The target is a bacterial MoaD/ThiS family protein.

Target sequence: MVTPSDQAATGGADRQKPPTLNVNVVFMGELQRWAGRREVDVALPAGSTVAALGERLLSLCGESFARSALTTDGAFQPHVAVFVNGLQIGRLNGTKTVLTGDRVKLMLLPTYEGG

Starting minibinder sequence: QHFSYRRLEDDRVAASLHLEDPHEGTYAYVEVTLNLDGTATVLAEVLSLRGYFREETTVPASDVPASFLSGNLDREERRRYALRVVRRVLRANQ

Folding the sequences together gives this model.
Amino acid sequence: MVTPSDQAATGGADRQKPPTLNVNVVFMGELQRWAGRREVDVALPAGSTVAALGERLLSLCGESFARSALTTDGAFQPHVAVFVNGLQIGRLNGTKTVLTGDRVKLMLLPTYEGG
Amino acid sequence: QHFSYRRLEDDRVAASLHLEDPHEGTYAYVEVTLNLDGTATVLAEVLSLRGYFREETTVPASDVPASFLSGNLDREERRRYALRVVRRVLRANQ
């Protein structure tokens, strides 16, 4: 009697993390107008950082957003606060913060001092 | 806090105020658009330790103080109005 179960190797190989990460980017306040939308979904390789996301937004969101919110190399302007799942990245590892999980919410908002 | 005023392409006007309390981790954006029919659309976005909340409502334009709609008027009245909106959003999401 032959059992072909050895081929059914469920490839069990891939109980691993997904190979890509989905980041839902939400633009608060006037950033919505510069981006032309309230939010965008961005696919990145698993293990990507906030910096990698900034570089991706540079290509995705057009020049109007890029000029207002990003530097020419894709870093965030100082007046743009970045929150990952509700925590400001300055309380994490800044732009080196690694995005984990299979779904991440990233919030961008302009900040101002004084009134 | 940061106030701005602008005229939209369809002749509506909008004014907005950013509110920040970094010690409490609260950031808010309140924008009022005056509609041509005598109403105002009030958008509030609040990011707090409890999460992100967004509310958009339409009210009679007379409910919005004139100081929120003009940069040369009472800054404290503008702030008080915006804080009332923010508190309403936070209560609605308790």

Nothing here was measured: the structures and the effects on binding are all predictions from a model.

The first design makes the change L36D in the starting binder, and predicted binding is improved. Position 36 lies in a binder loop, where neither leucine nor aspartate keeps in contact with the target. The binder does settle differently: its S4 and R6 now rest against target Y112 in place of its H2, S4 hydrogen-bonds to the Y112 backbone, and R6 leaves the like-charged target R33. These shifts may account for the gain, although the contacts do not show how aspartate brings them about. This design becomes the template, the sequence on which further changes are made and against which they are judged.

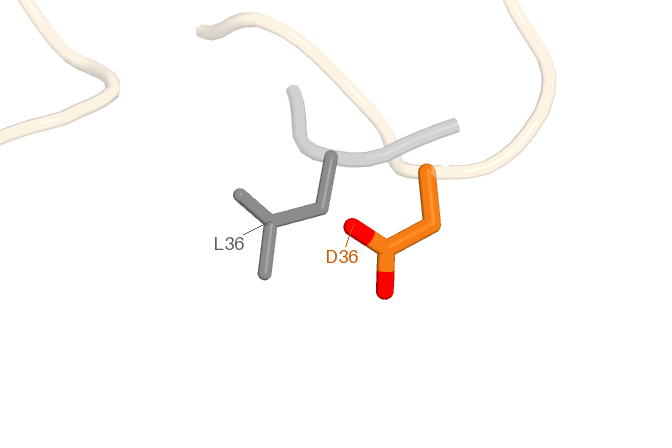
L36D, with the old binder laid onto the new pose, the old side chain in gray and the new one in orange; target residues are blue in close-ups, but none is near enough to draw here. Here and below, any dashes link polar atoms that lie close in one sampled model; a bond that most other predictions lack is treated as absent in the text.

E31M, in the binder's third strand, gives a poorer predicted binder. The glutamate forms a salt bridge with R33 on a target helix, whereas the uncharged methionine finds no lasting partner. Binder Y29 picks up contacts with target L109 and Y112, but these apparently do not make up for the lost charge pair. The template keeps E31.

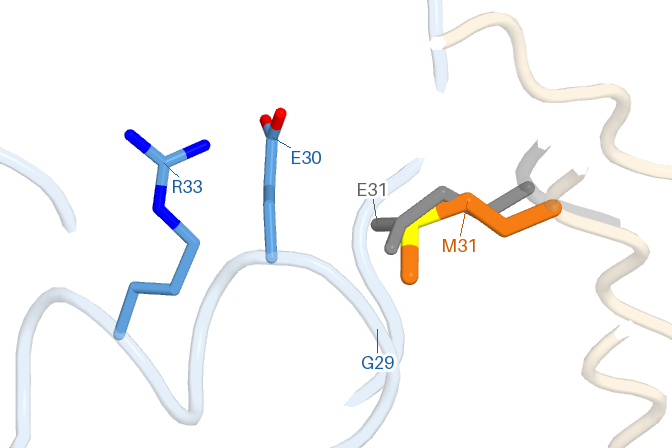
Binder change E31M, shown with target G29, E30 and R33.

With E31D at the same position, the design ranks far lower than the template. Aspartate keeps the negative charge but is one methylene shorter, and the salt bridge to target R33 is again absent. Binder R12 also loses contact with R33, and the hydrogen bonds from binder Y27 to target Q88 and from binder Y29 to the target E30 backbone disappear. Charge alone seems insufficient without the reach of glutamate, and the change is discarded.

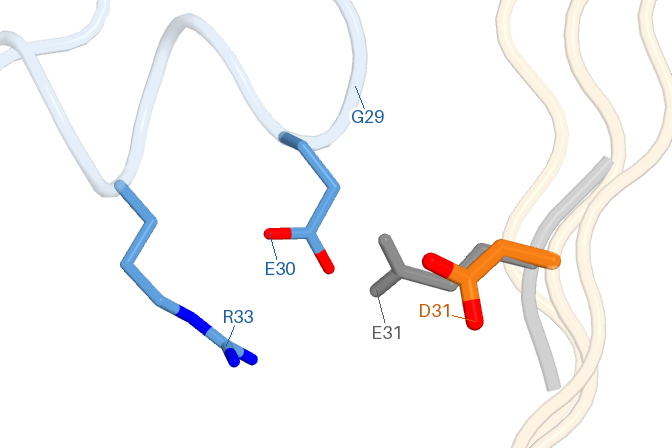
Binder change E31D, shown with target G29, E30 and R33.

Y27W, also in the third strand, yields a better predicted binder. The tyrosine lies against target F83 and L109 and hydrogen-bonds to Q88; tryptophan gives up that bond and packs against all three. F83 and L109 are hydrophobic strand residues, and the broader indole ring probably covers them more fully. W27 joins D36 in the template.

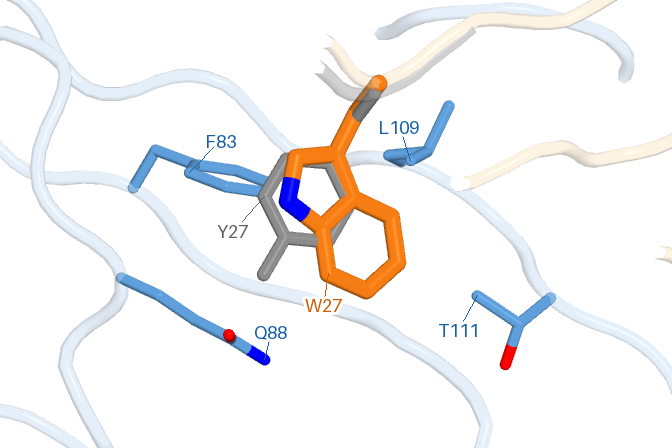
Y27W in the binder, beside target F83, Q88, L109 and T111.

Y52I, in the binder's fifth strand, sharply reduces predicted binding. Tyrosine spans target V26, M28 and M107, while isoleucine reaches only M107. Elsewhere, binder R78 loses its hydrogen bond to the backbone of target G115. Isoleucine is hydrophobic, but its short, branched side chain appears unable to cover this nonpolar patch as the aromatic ring does. Y52 is retained.

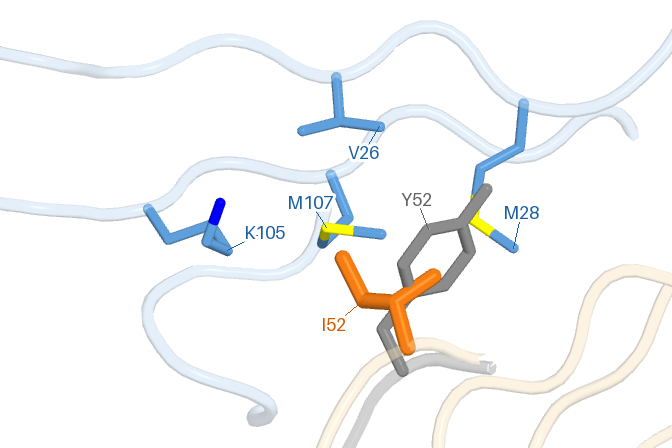
Y52I in the binder, with target V26, M28, K105 and M107.

The design carrying E31K is a much poorer predicted binder. Reversing the charge removes the salt bridge with target R33, and the lysine only grazes target E30. Binder R12 trades its contact with R33 for a salt bridge to E30, while binder S16 and Y29 lose hydrogen bonds to the target backbone. Taken with methionine and aspartate, this suggests that position 31 needs both a negative charge and enough length to bring it to R33. The template stays as it is.

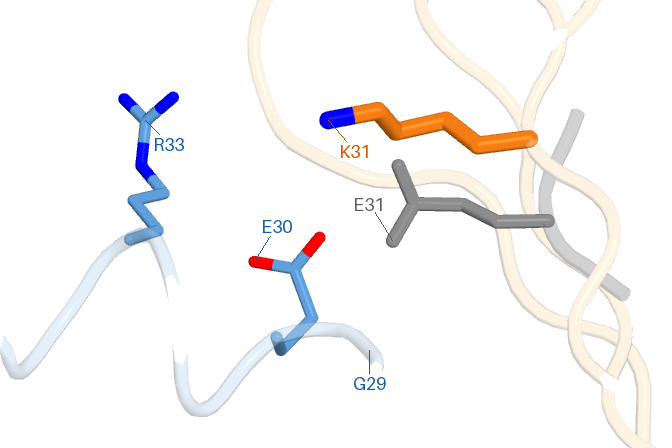
Binder change E31K, shown with target G29, E30 and R33.

E45W, in the binder's fourth strand, ranks far lower. Glutamate sits against target M28 and hydrogen-bonds to the backbone of target G29. Tryptophan preserves the M28 contact but not the bond, and a new hydrogen bond from binder Y29 to target Y112 does not compensate. The likely cost is leaving a target backbone group without its polar partner, so E45 remains.

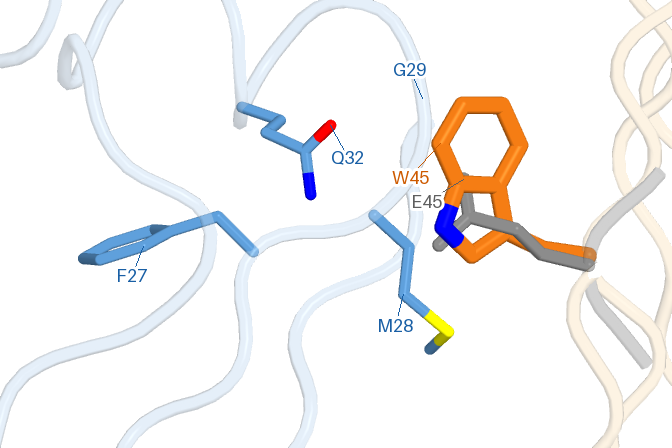
E45W in the binder, near target F27, M28, G29 and Q32.

When the same glutamate is changed to glycine, E45G, predicted binding is greatly reduced. The model cannot place this binder on the target reliably, so its contacts cannot be interpreted. Glycine has no side chain to meet target M28 or bond to G29, and it may also loosen the strand. The change is not carried forward.

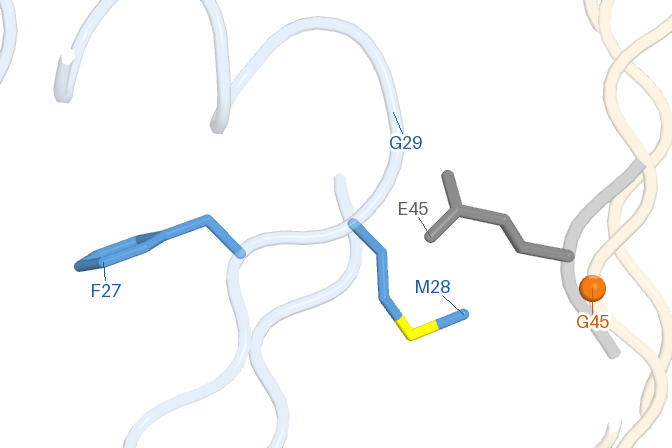
E45G, with the variant laid onto the earlier design's pose and target F27, M28 and G29 drawn.

S4G, in the binder's first strand, ranks higher than the template. Serine touches target Y112 and hydrogen-bonds to its backbone, whereas glycine only brushes Y112, E113 and G114 in the target's C-terminal tail. Other binder residues take over: H2 bonds to the Y112 backbone, S16 moves its backbone bond from target P110 to Y112, and W27 gains contact with target T111. Removing the side chain may let the tail lie more favorably across the binder's sheet. The template now carries G4, W27 and D36.

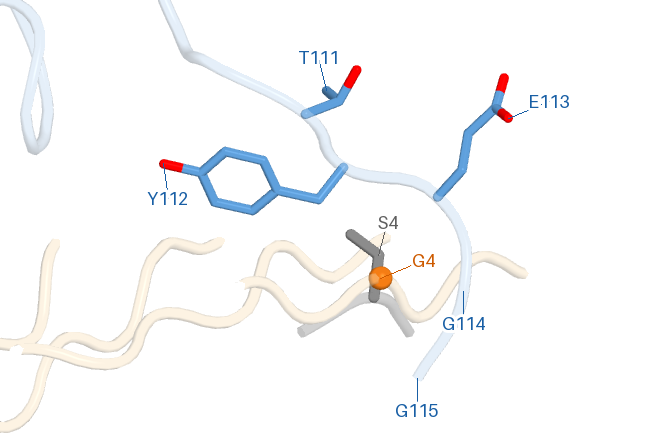
S4G in the binder, alongside target T111, Y112, E113, G114 and G115.

R12K, in the binder's second strand, leaves predicted binding essentially unchanged. Arginine and lysine both lie against target R33, and both put a positive charge close to it. The swap thus seems to preserve the contact along with any repulsion. The template keeps R12.

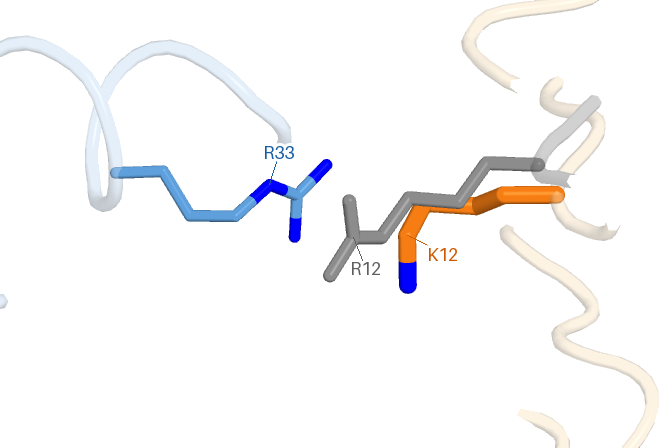
Binder change R12K next to target R33.

L8Y, in the first strand, makes the design a poorer predicted binder. Leucine rests on target E30. Tyrosine keeps that contact and adds hydrogen bonds to target E30 and Y112, and binder R75 gains one to the backbone of target G115. The contacts do not explain the decline, though the cost of stripping water from polar groups or of fitting a larger ring could contribute. L8 stays.

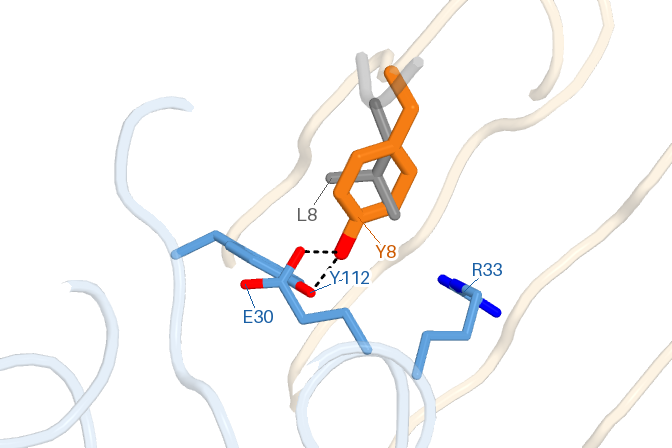
L8Y in the binder, with target E30, R33 and Y112.

With R78A, in the binder's helix, the design ranks about level with the template. Alanine cannot make the arginine's hydrogen bond to the backbone of target G115, and binder F3, Y5 and R75 also lose touch with that residue. R75 instead contacts target G114 and bonds to its backbone. The glycine-rich end of the target appears able to adopt alternative arrangements of similar value. The change is not adopted.

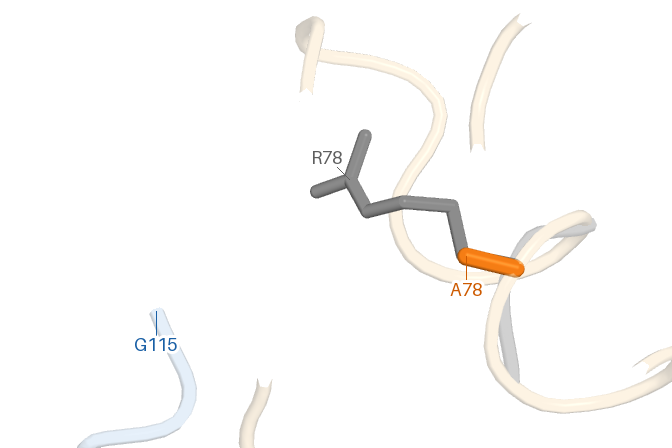
Binder change R78A, shown with target G115.

Predicted binding is reduced by W27Q in the third strand. Glutamine still meets target F83 and L109 but lacks the tryptophan's contact with T111, and a new bond between the backbones of binder Y5 and target G114 does not offset the change. A narrow, polar side chain is probably a poorer cover for this largely hydrophobic surface, consistent with the earlier advantage of tryptophan over tyrosine. W27 is kept.

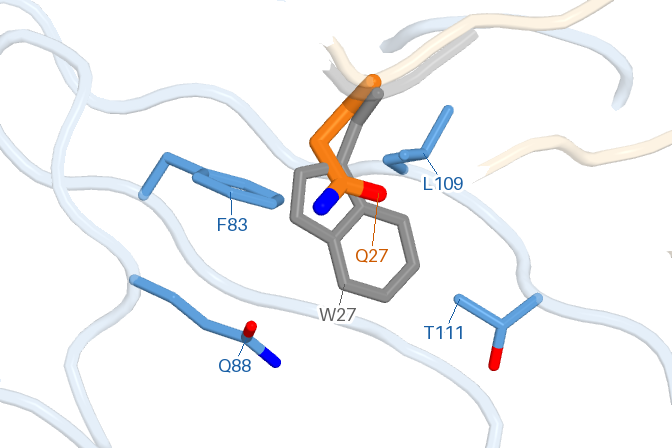
W27Q in the binder, beside target F83, Q88, L109 and T111.

E45I, in the fourth strand, produces a far poorer predicted binder. Isoleucine contacts target M28 and M107 but cannot make the glutamate's hydrogen bond to the G29 backbone. Binder W27 exchanges target L109 for Q88, binder R54 loses its packing with target R38, and binder Y5 gains a backbone bond to target G114. None of the three replacements at position 45 offers a side-chain hydrogen-bond acceptor, which points to the G29 bond as the feature that matters. The template retains glutamate.

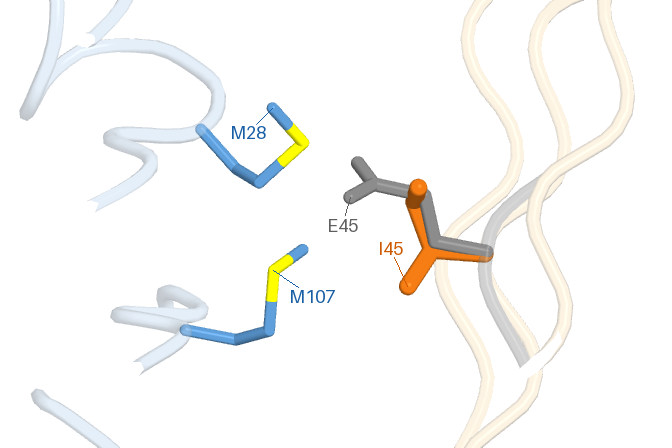
E45I, with the old binder laid onto the new pose and target M28 and M107 drawn.

R75L, in the binder's helix, makes no appreciable difference to predicted binding. Leucine lies against target G115 as arginine does, so this contact does not seem to depend on a positive charge. R75 remains in the template.

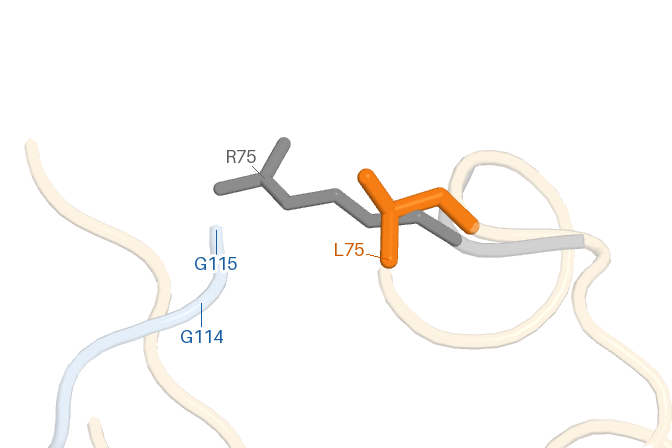
R75L in the binder, near target G114 and G115.

The R6K design, altered in the first strand, ranks about the same as the template. Either side chain rests against target Y112, and their shared length and charge presumably make them interchangeable there. R6 is left in place.

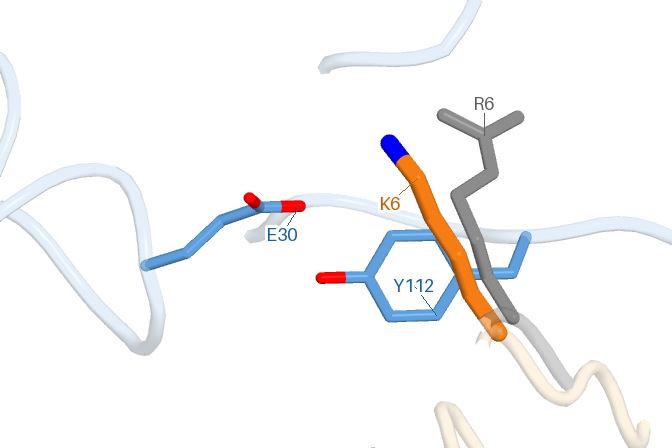
Binder change R6K, shown with target E30 and Y112.

The best design overall combines L36D, Y27W and S4G. It is a far better predicted binder than the starting sequence, and its interface is modelled with confidence.

Final binder sequence: QHFGYRRLEDDRVAASLHLEDPHEGTWAYVEVTLNDDGTATVLAEVLSLRGYFREETTVPASDVPASFLSGNLDREERRRYALRVVRRVLRANQ

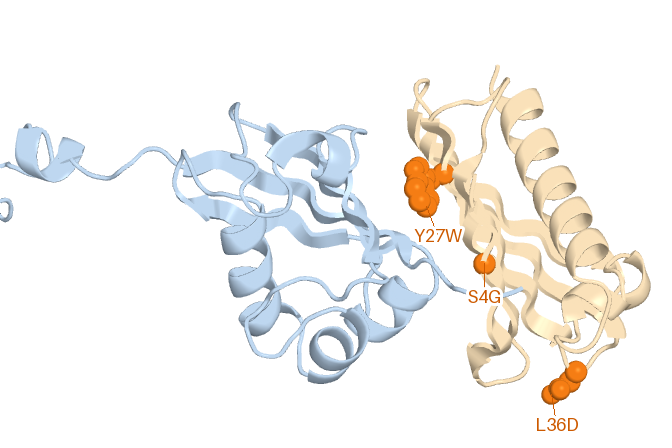
The whole final complex, with the target in pale blue, the binder in pale orange and the side chains that differ from the start as orange spheres.

Against this target, the predictions favor a binder sheet that combines broad aromatic side chains with two well-placed glutamates. Tryptophan at binder position 27 covers target F83, L109 and T111, and tyrosine at position 52 covers target M28 and M107. Binder E31 pairs with target R33, and binder E45 bonds to the backbone of target G29. Binder L47, on target F83 and M107, and binder Y29, on target G29, P110 and Y112, also line the interface, although neither is varied here. Glycine is preferred to serine at binder position 4, beside the target's tail, and aspartate to leucine at position 36, apparently through an indirect effect.

The changes to avoid, according to the predictions, are shortening, neutralizing or reversing the charge of binder E31, replacing E45 with a side chain that cannot accept a hydrogen bond, and putting smaller, nonaromatic residues at positions 27 and 52. Binder position 8 does better with leucine than with tyrosine, despite the latter's extra hydrogen bonds. Lysine at binder position 6 or 12, leucine at 75 and alanine at 78 are each tolerated, with no clear gain in predicted binding.